Engineer: A leucine on one helix of the target, L-fucose mutarotase 3, sits at the heart of this site, with small residues and acidic side chains around it. Facing it is an 81-residue minibinder.

The target sequence is MALKNIPGILCPDLLWILSAMGHGDEIAIVDKNFSACRVSKKTVSGKLVSMNAASATDAIEAILAVMPLDHFVEQPLMHMEDPDQPGIMLSVHADVELLCSGAEKRSITSRPIERFAYYPMAESCFAVVQTGEIRPYGNFILKKGVV

The starting binder is DLLEDFERLGDVIIEEYERPSELIKFLERTARVFGMPPGESPLLEEARKHILEHMDEPDYKEELKELFREFIKELIEKYGR

Here is the predicted structure of the unmutated complex.
């Protein structure tokens, strides 16, 4: 794509989604094994973007280059918890927490979501982005802020 | 405390990554999301060199964690406001 200051992995559909989202809308960023087709059909936009060559961290870094996180809630970042390790931050979760904190230049802690509660929360998102992330439970929700 | 959070998160990430290329990518991404221009950190270059030269040594990850802590202090001081 021939746009200045826009990460190249942000396809036109994803740019549309990020632009169309309002303050407080959410986007689900999910791993390669997530049931993204089924879940995305229930979302506000009904849209699914596939980023099969990108890890969750690649996708989220690119999104954070153009989308601010909400400053009016304590945890604009959320992740799917491993049900066998409740309360434990996996390395994929730590990566994304660090990305968000760096991009926003403030401490952002990720809110754990119980595995089965994640699905109805993802269905309430604006859209779903499915990544090629191979690490289990690499599923996130980001809440859009203001510029 | 942003520094304490980053030190803890860095320990988790560095311990779990097995491939040197993943560790180098992690360091570069960390600098990039803070807004550090390319080539502005001797500590980042030192960490990259450490990975490439010592990756087959038993304690290289513990030394990398220490370098990362110094690197994060630099990032926060210069770019974290």
């Amino acid at each position: 794509m021939a746009l200045k200051n826009i990460p190249g992995i942000l396809c036109p559909d994803l740019l549309w989604i990020l632009s169309a989202m309002g303050h407080g809308d959410e986007i689900a960023i999910v791993d390669k094994n997530f049931s993204a087709c089924r879940v995305s059909k229930k979302t506000v936009s009904g849209k699914l973007v596939s980023m099969n060559a990108a890890s969750a961290t690649d996708a989220i870094e690119a999104i954070l280059a153009v989308m601010p996180l909400d400053h009016f809630v304590e945890q604009p970042l959320m992740h799917m918890e491993d049900p066998d390790q409740p309360g434990i931050m996996l390395s994929v979760h730590a990566d994304v927490e660090l990305l968000c904190s760096g991009a926003e230049k403030r401490s952002i802690t990720s809110r754990p979501i119980e595995r089965f509660a994640y699905y109805p929360m993802a269905e309430s998102c604006f859209a779903v982005v499915q990544t090629g992330e191979i690490r289990p439970y690499g599923n996130f929700i980001l809440k859009k802020g203001v510029v | 405390d942003l520094l304490e959070d980053f030190e803890r998160l860095g320990d988790v990430i560095i311990e779990e990554y097995e491939r040197p290329s993943e560790l180098i990518k992690f360091l570069e991404r960390t600098a990039r999301v803070f807004g550090m221009p390319p080539g502005e950190s001797p500590l980042l270059e030192e960490a990259r060199k450490h990975i490439l030269e010592h990756m087959d040594e038993p304690d290289y990850k513990e030394e990398l964690k220490e370098l990362f802590r110094e690197f994060i202090k630099e990032l926060i001081e210069k770019y974290g406001r």

How do they meet?

Analyst: That leucine is the target's L98, covered by binder residues F6, L9, F26 and T30 from helices 1 and 2. The structures and outcomes here all come from computational prediction, and nothing is measured in a lab.

Engineer: Each round mutates the parent sequence, meaning the best binder so far. The first is Y to V at position 79, in helix 4, where the tyrosine has a backbone hydrogen bond with target K105. What happens?

Analyst: Predicted binding is reduced. V79 only grazes K105, probably because it is too short to replace the tyrosine, although binder V33 gains contact with target A103.

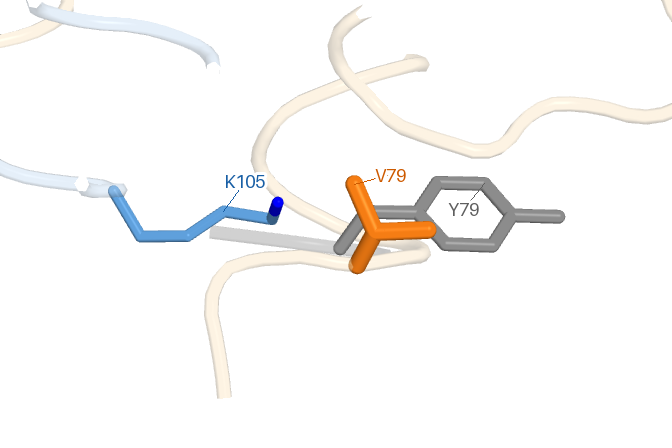
Y to V at position 79 beside target K105, with the old side chain gray, the new one orange and target residues blue. Each close-up shows one of several predicted models, with close polar atoms joined by dashes; the text goes by what most predictions agree on, which may be fewer bonds.

Engineer: Binder R29, in helix 2, hydrogen-bonds to target T57, lies against T57, E61 and L99, and forms salt bridges with D58 and E61. What about R to M at position 29?

Analyst: That is predicted to destabilize the complex greatly, leaving no reliable placement for the binder. Methionine is long but uncharged, so losing the salt bridges is a likely cause.

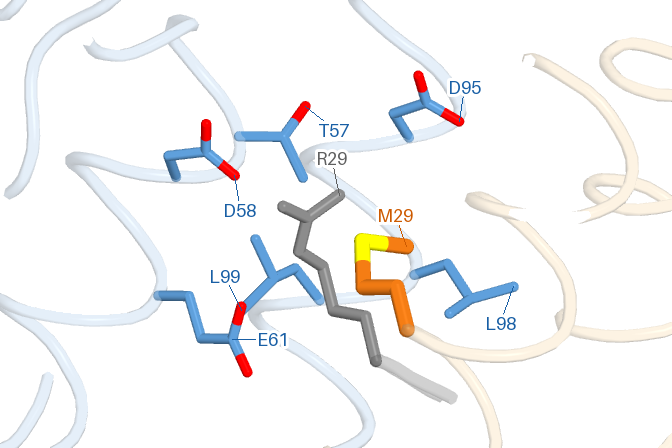
R to M at position 29, with target T57, D58, E61 and L99.

Engineer: Next come I to A at position 13 and A to F at position 47. I13, in helix 1, rests on target A94 and D95, while A47, in helix 3, has no consistent target contact.

Analyst: Predicted binding falls sharply, and the binder's position becomes uncertain. Alanine may leave a gap, or phenylalanine may disturb the fold; this round cannot separate them.

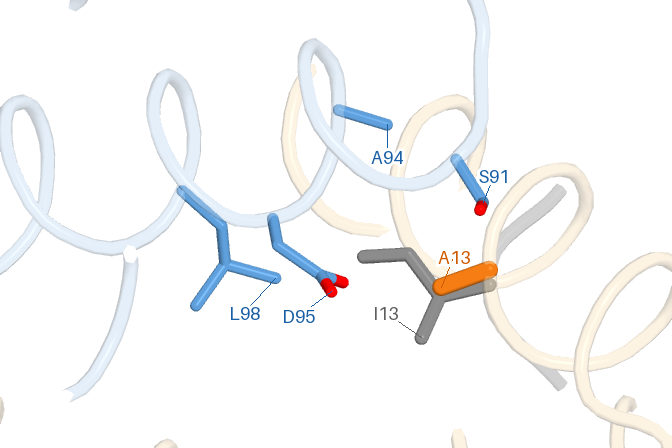
I to A at position 13, with target S91, A94, D95 and L98.

Engineer: And I to Y at position 13 with V to Y at position 33? I13 meets target A94 and D95, and V33, in helix 2, meets target E61 and G102.

Analyst: The pair is predicted to destabilize the complex severely, with no clear arrangement emerging. Either ring could crowd these closely fitting helices.

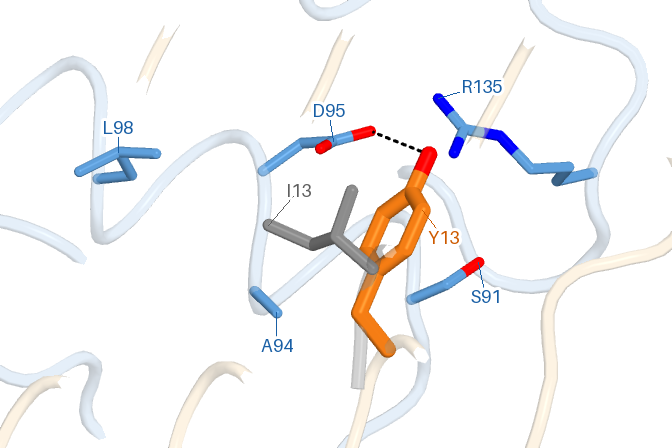
I to Y at position 13, with target A94, D95, L98 and R135.

Engineer: The binder's loop residue Y17 hydrogen-bonds to target D95 and R135, and F26 covers target L98. What follows from Y to N at position 17 plus F to L at position 26?

Analyst: Reduced predicted binding. L26 still touches L98, joined by binder F68, but N17 makes no lasting contact. The lost hydrogen bonds are a plausible cause, though neither mutation is isolated.

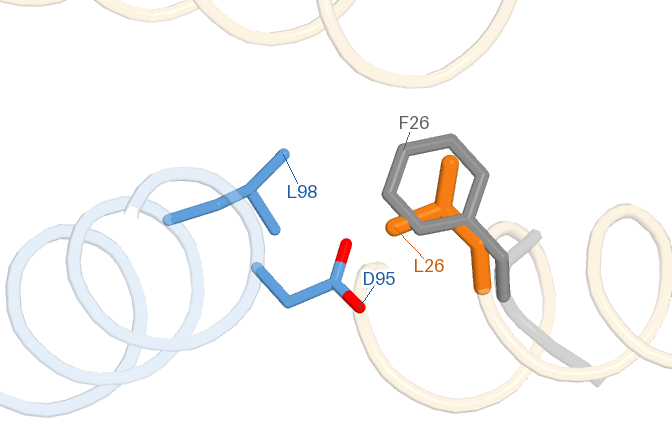
F to L at position 26, with target D95 and L98.

Engineer: In helix 1, take V to I at position 12 and E to L at position 16. The originals touch target A94 and S91, respectively.

Analyst: Predicted binding is essentially unchanged, so the parent sequence stays. I12 only brushes A94 and L16 still meets S91, while binder Y17 and F34 gain packing against target D95 and K105, respectively. The charge at position 16 seems dispensable.

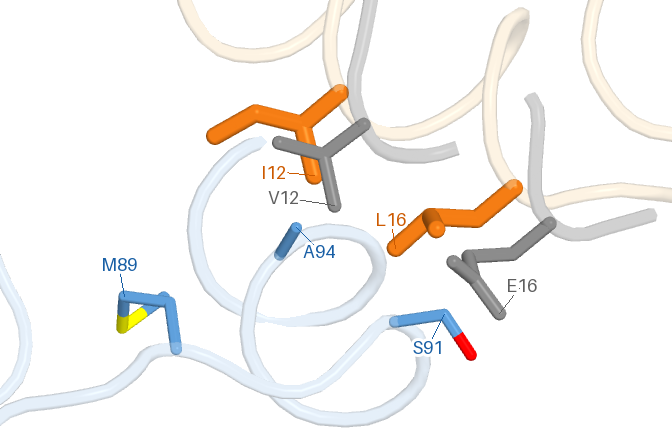
V to I at position 12 and E to L at position 16, with target M89, S91 and A94.

Engineer: How about L to I at position 9? That helix 1 leucine lies against target A94, E97 and L98.

Analyst: It is predicted to destabilize the complex. I9 keeps the same partners, and binder I13 and F34 even gain packing, so the contacts do not explain the result.

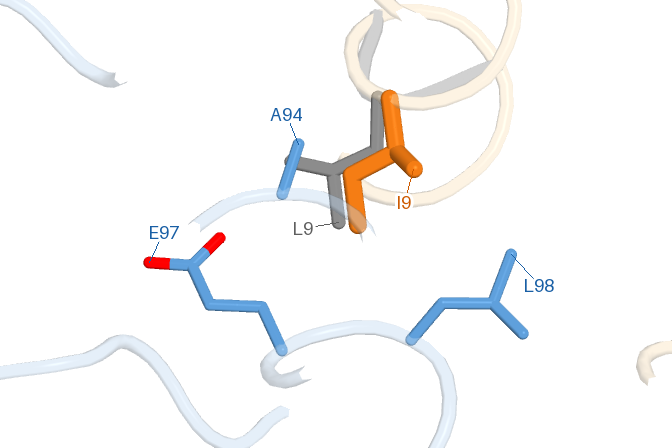
L to I at position 9, with target A94, E97 and L98.

Engineer: Binder F34, in helix 2, lies over target G102. What does F to D at position 34 do?

Analyst: Predicted binding is greatly reduced, and the binder has no dependable placement. Glycine exposes a flat patch of backbone that a ring can cover, whereas burying a carboxylate there is probably costly.

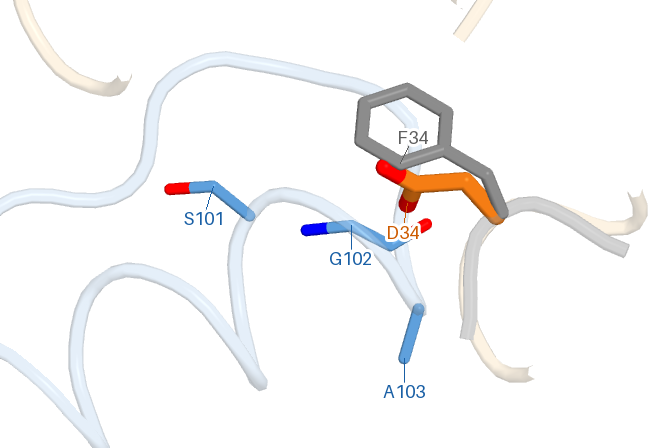
F to D at position 34, overlaid on the parent's pose, with target S101, G102 and A103.

Engineer: What about R to F at position 29, replacing the arginine that reaches target T57, D58, E61 and L99?

Analyst: This is predicted to destabilize the complex strongly, and no trustworthy arrangement appears. The ring presumably cannot replace a positive charge beside those acids.

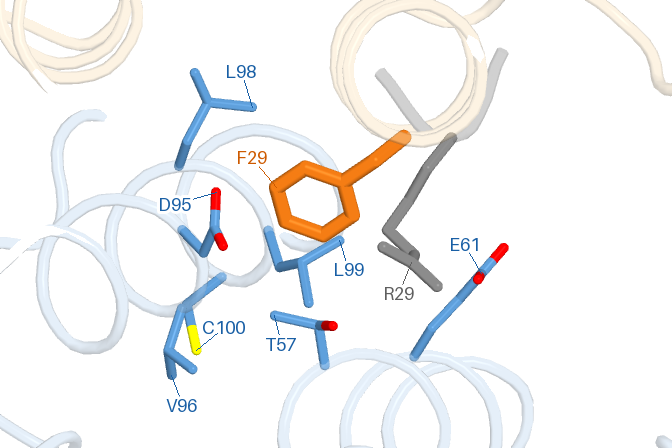
R to F at position 29, overlaid on the parent's pose, with target T57, E61, L98 and L99.

Engineer: Now I to A at position 13 alone, where isoleucine contacts target A94 and D95?

Analyst: Predicted binding drops steeply, with the docking unresolved. This mutation is therefore damaging even without the one at position 47, likely because a methyl group cannot fill the space between the helices.

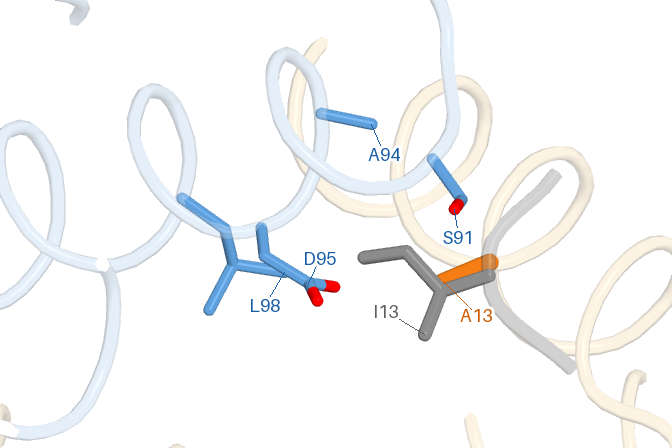
I to A at position 13, with target S91, A94, D95 and L98.

Engineer: Next are R to N at position 8 and V to N at position 12, both in helix 1. R8 forms a salt bridge with target E97, and V12 touches target A94.

Analyst: Together they greatly reduce predicted binding, and the binder cannot be placed with confidence. Asparagine offers neither the charge nor the nonpolar surface, and tends to favor helices less, but the blame cannot be divided.

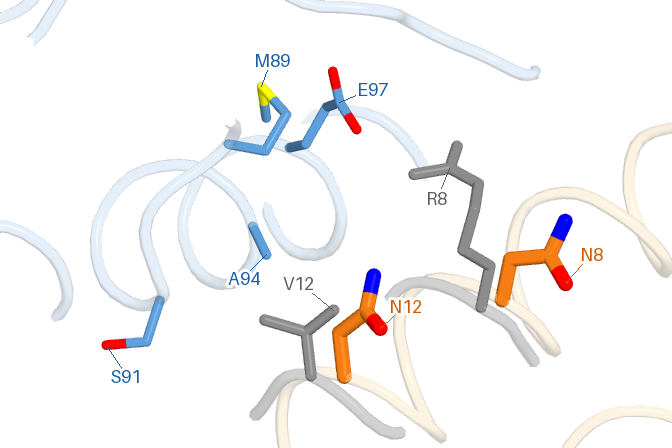
R to N at position 8 and V to N at position 12, with target M89, S91, A94 and E97.

Engineer: And R to K at position 29, where arginine bridges target D58 and E61 and hydrogen-bonds to T57?

Analyst: Predicted binding is about the same, and the parent sequence keeps arginine. K29 lies against target T57, D58, E61 and L99, retaining the D58 salt bridge. Binder F26 gains packing while V12 and I13 lose some. A long, positive side chain appears to be what matters.

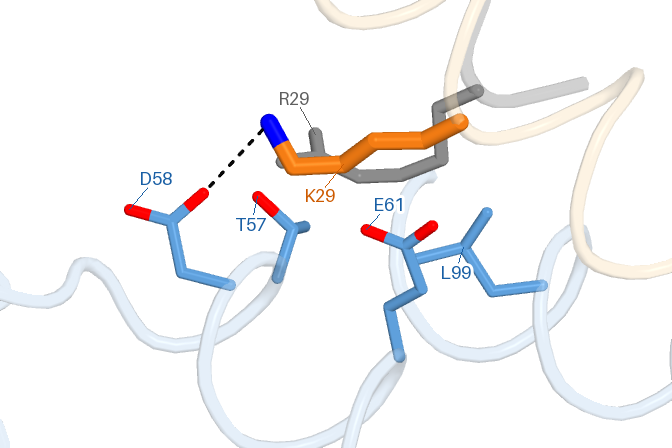
R to K at position 29, with target T57, D58, E61 and L99.

Engineer: Starting from those same arginine contacts, what about R to N at position 29?

Analyst: A large loss of predicted binding follows, without a credible docked structure. Asparagine is short and neutral, which suggests that polarity alone is insufficient here.

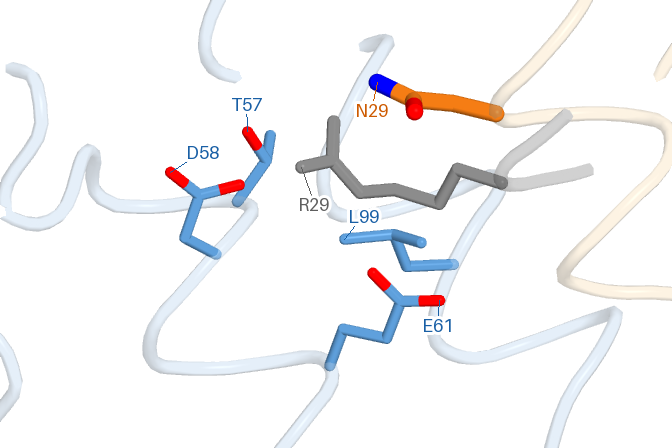
R to N at position 29, with target T57, D58, E61 and L99.

Engineer: Consider L to K at position 9, replacing the leucine against target A94, E97 and L98.

Analyst: It is predicted to stabilize the complex, and K9 enters the parent sequence. It touches L98 and forms a salt bridge with E97, which binder R8 gives up. Binder V12 and T30 lose their packing, while V33 gains target A103. Lysine plausibly suits this boundary, laying its carbon chain on the leucine and its charge by the glutamate, which neither leucine nor isoleucine can do.

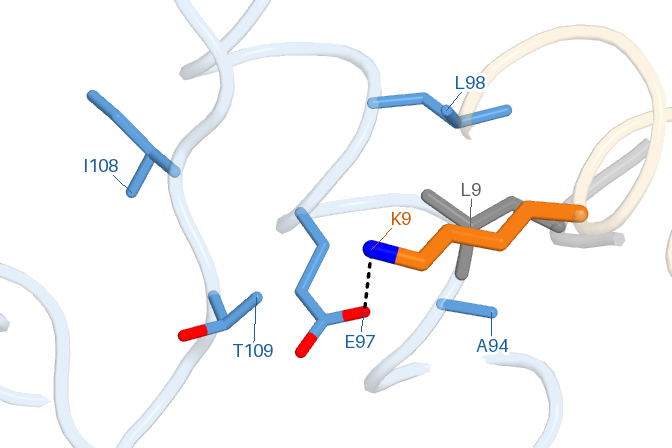
L to K at position 9, with target A94, E97, L98 and I108.

Engineer: Then D to N at position 5 with I to V at position 13, both in helix 1? D5 hydrogen-bonds to target S107, and I13 now touches target A94, D95 and L98.

Analyst: Predicted binding is improved, and both mutations are carried forward. N5 hydrogen-bonds to target S101 and the backbone of I108, while V13 keeps A94 and D95. Binder K9 and V12 also settle against A94, and Y17 against D95. Asparagine can donate hydrogen bonds, unlike aspartate, and valine may retain bulk that alanine lacks, but neither earns the credit alone.

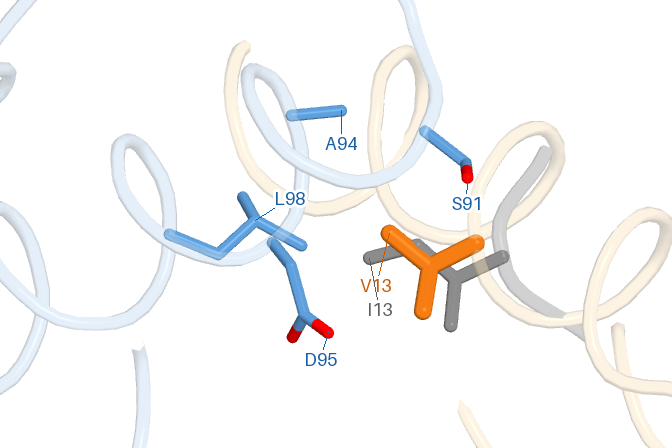
I to V at position 13, with target S91, A94, D95 and L98.

Engineer: Binder V33 now sits against target E61, L99, G102 and A103. What does V to T at position 33 bring?

Analyst: It is predicted to destabilize the complex, so valine stays. T33 touches only L99 and G102. The shape is similar, but a hydroxyl probably suits this largely nonpolar spot less well.

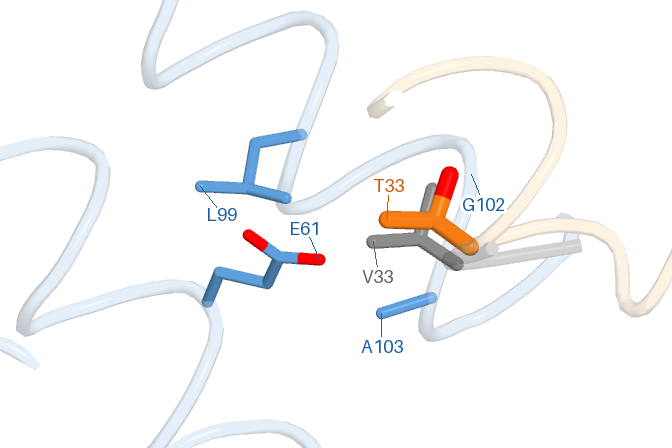
V to T at position 33, with target E61, L99, G102 and A103.

Engineer: Which design comes out best overall?

Analyst: The binder carrying N5, K9 and V13, whose predicted binding is greatly improved over the start and whose interface is modelled confidently.

Its sequence is DLLENFERKGDVVIEEYERPSELIKFLERTARVFGMPPGESPLLEEARKHILEHMDEPDYKEELKELFREFIKELIEKYGR

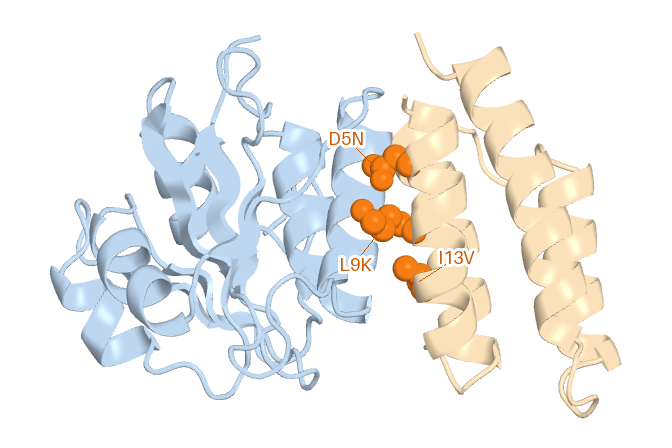
The whole final complex, with the target pale blue, the binder pale orange and side chains that differ from the start as orange spheres.

Engineer: So what does this target want from a binder?

Analyst: The predictions favor nonpolar cover over target L98, supplied by binder F6 and F26, flanked by long, positive side chains: lysine at position 9 for target E97, and arginine or lysine at position 29 for the target's D58 and E61 patch. They favor valine or isoleucine at position 13 against target A94, and binder V33 and F34 over target G102. At the edges, the preferred design has hydrogen bonds from N5, Y17 and Y79, though the evidence for N5 and Y17 comes from paired mutations.

They disfavor the neutral replacements tried at position 29, isoleucine at 9, alanine at 13, threonine at 33, aspartate at 34 and valine at 79. Tyrosines at 13 and 33 together, or asparagines at 8 and 12 together, also fare poorly in prediction.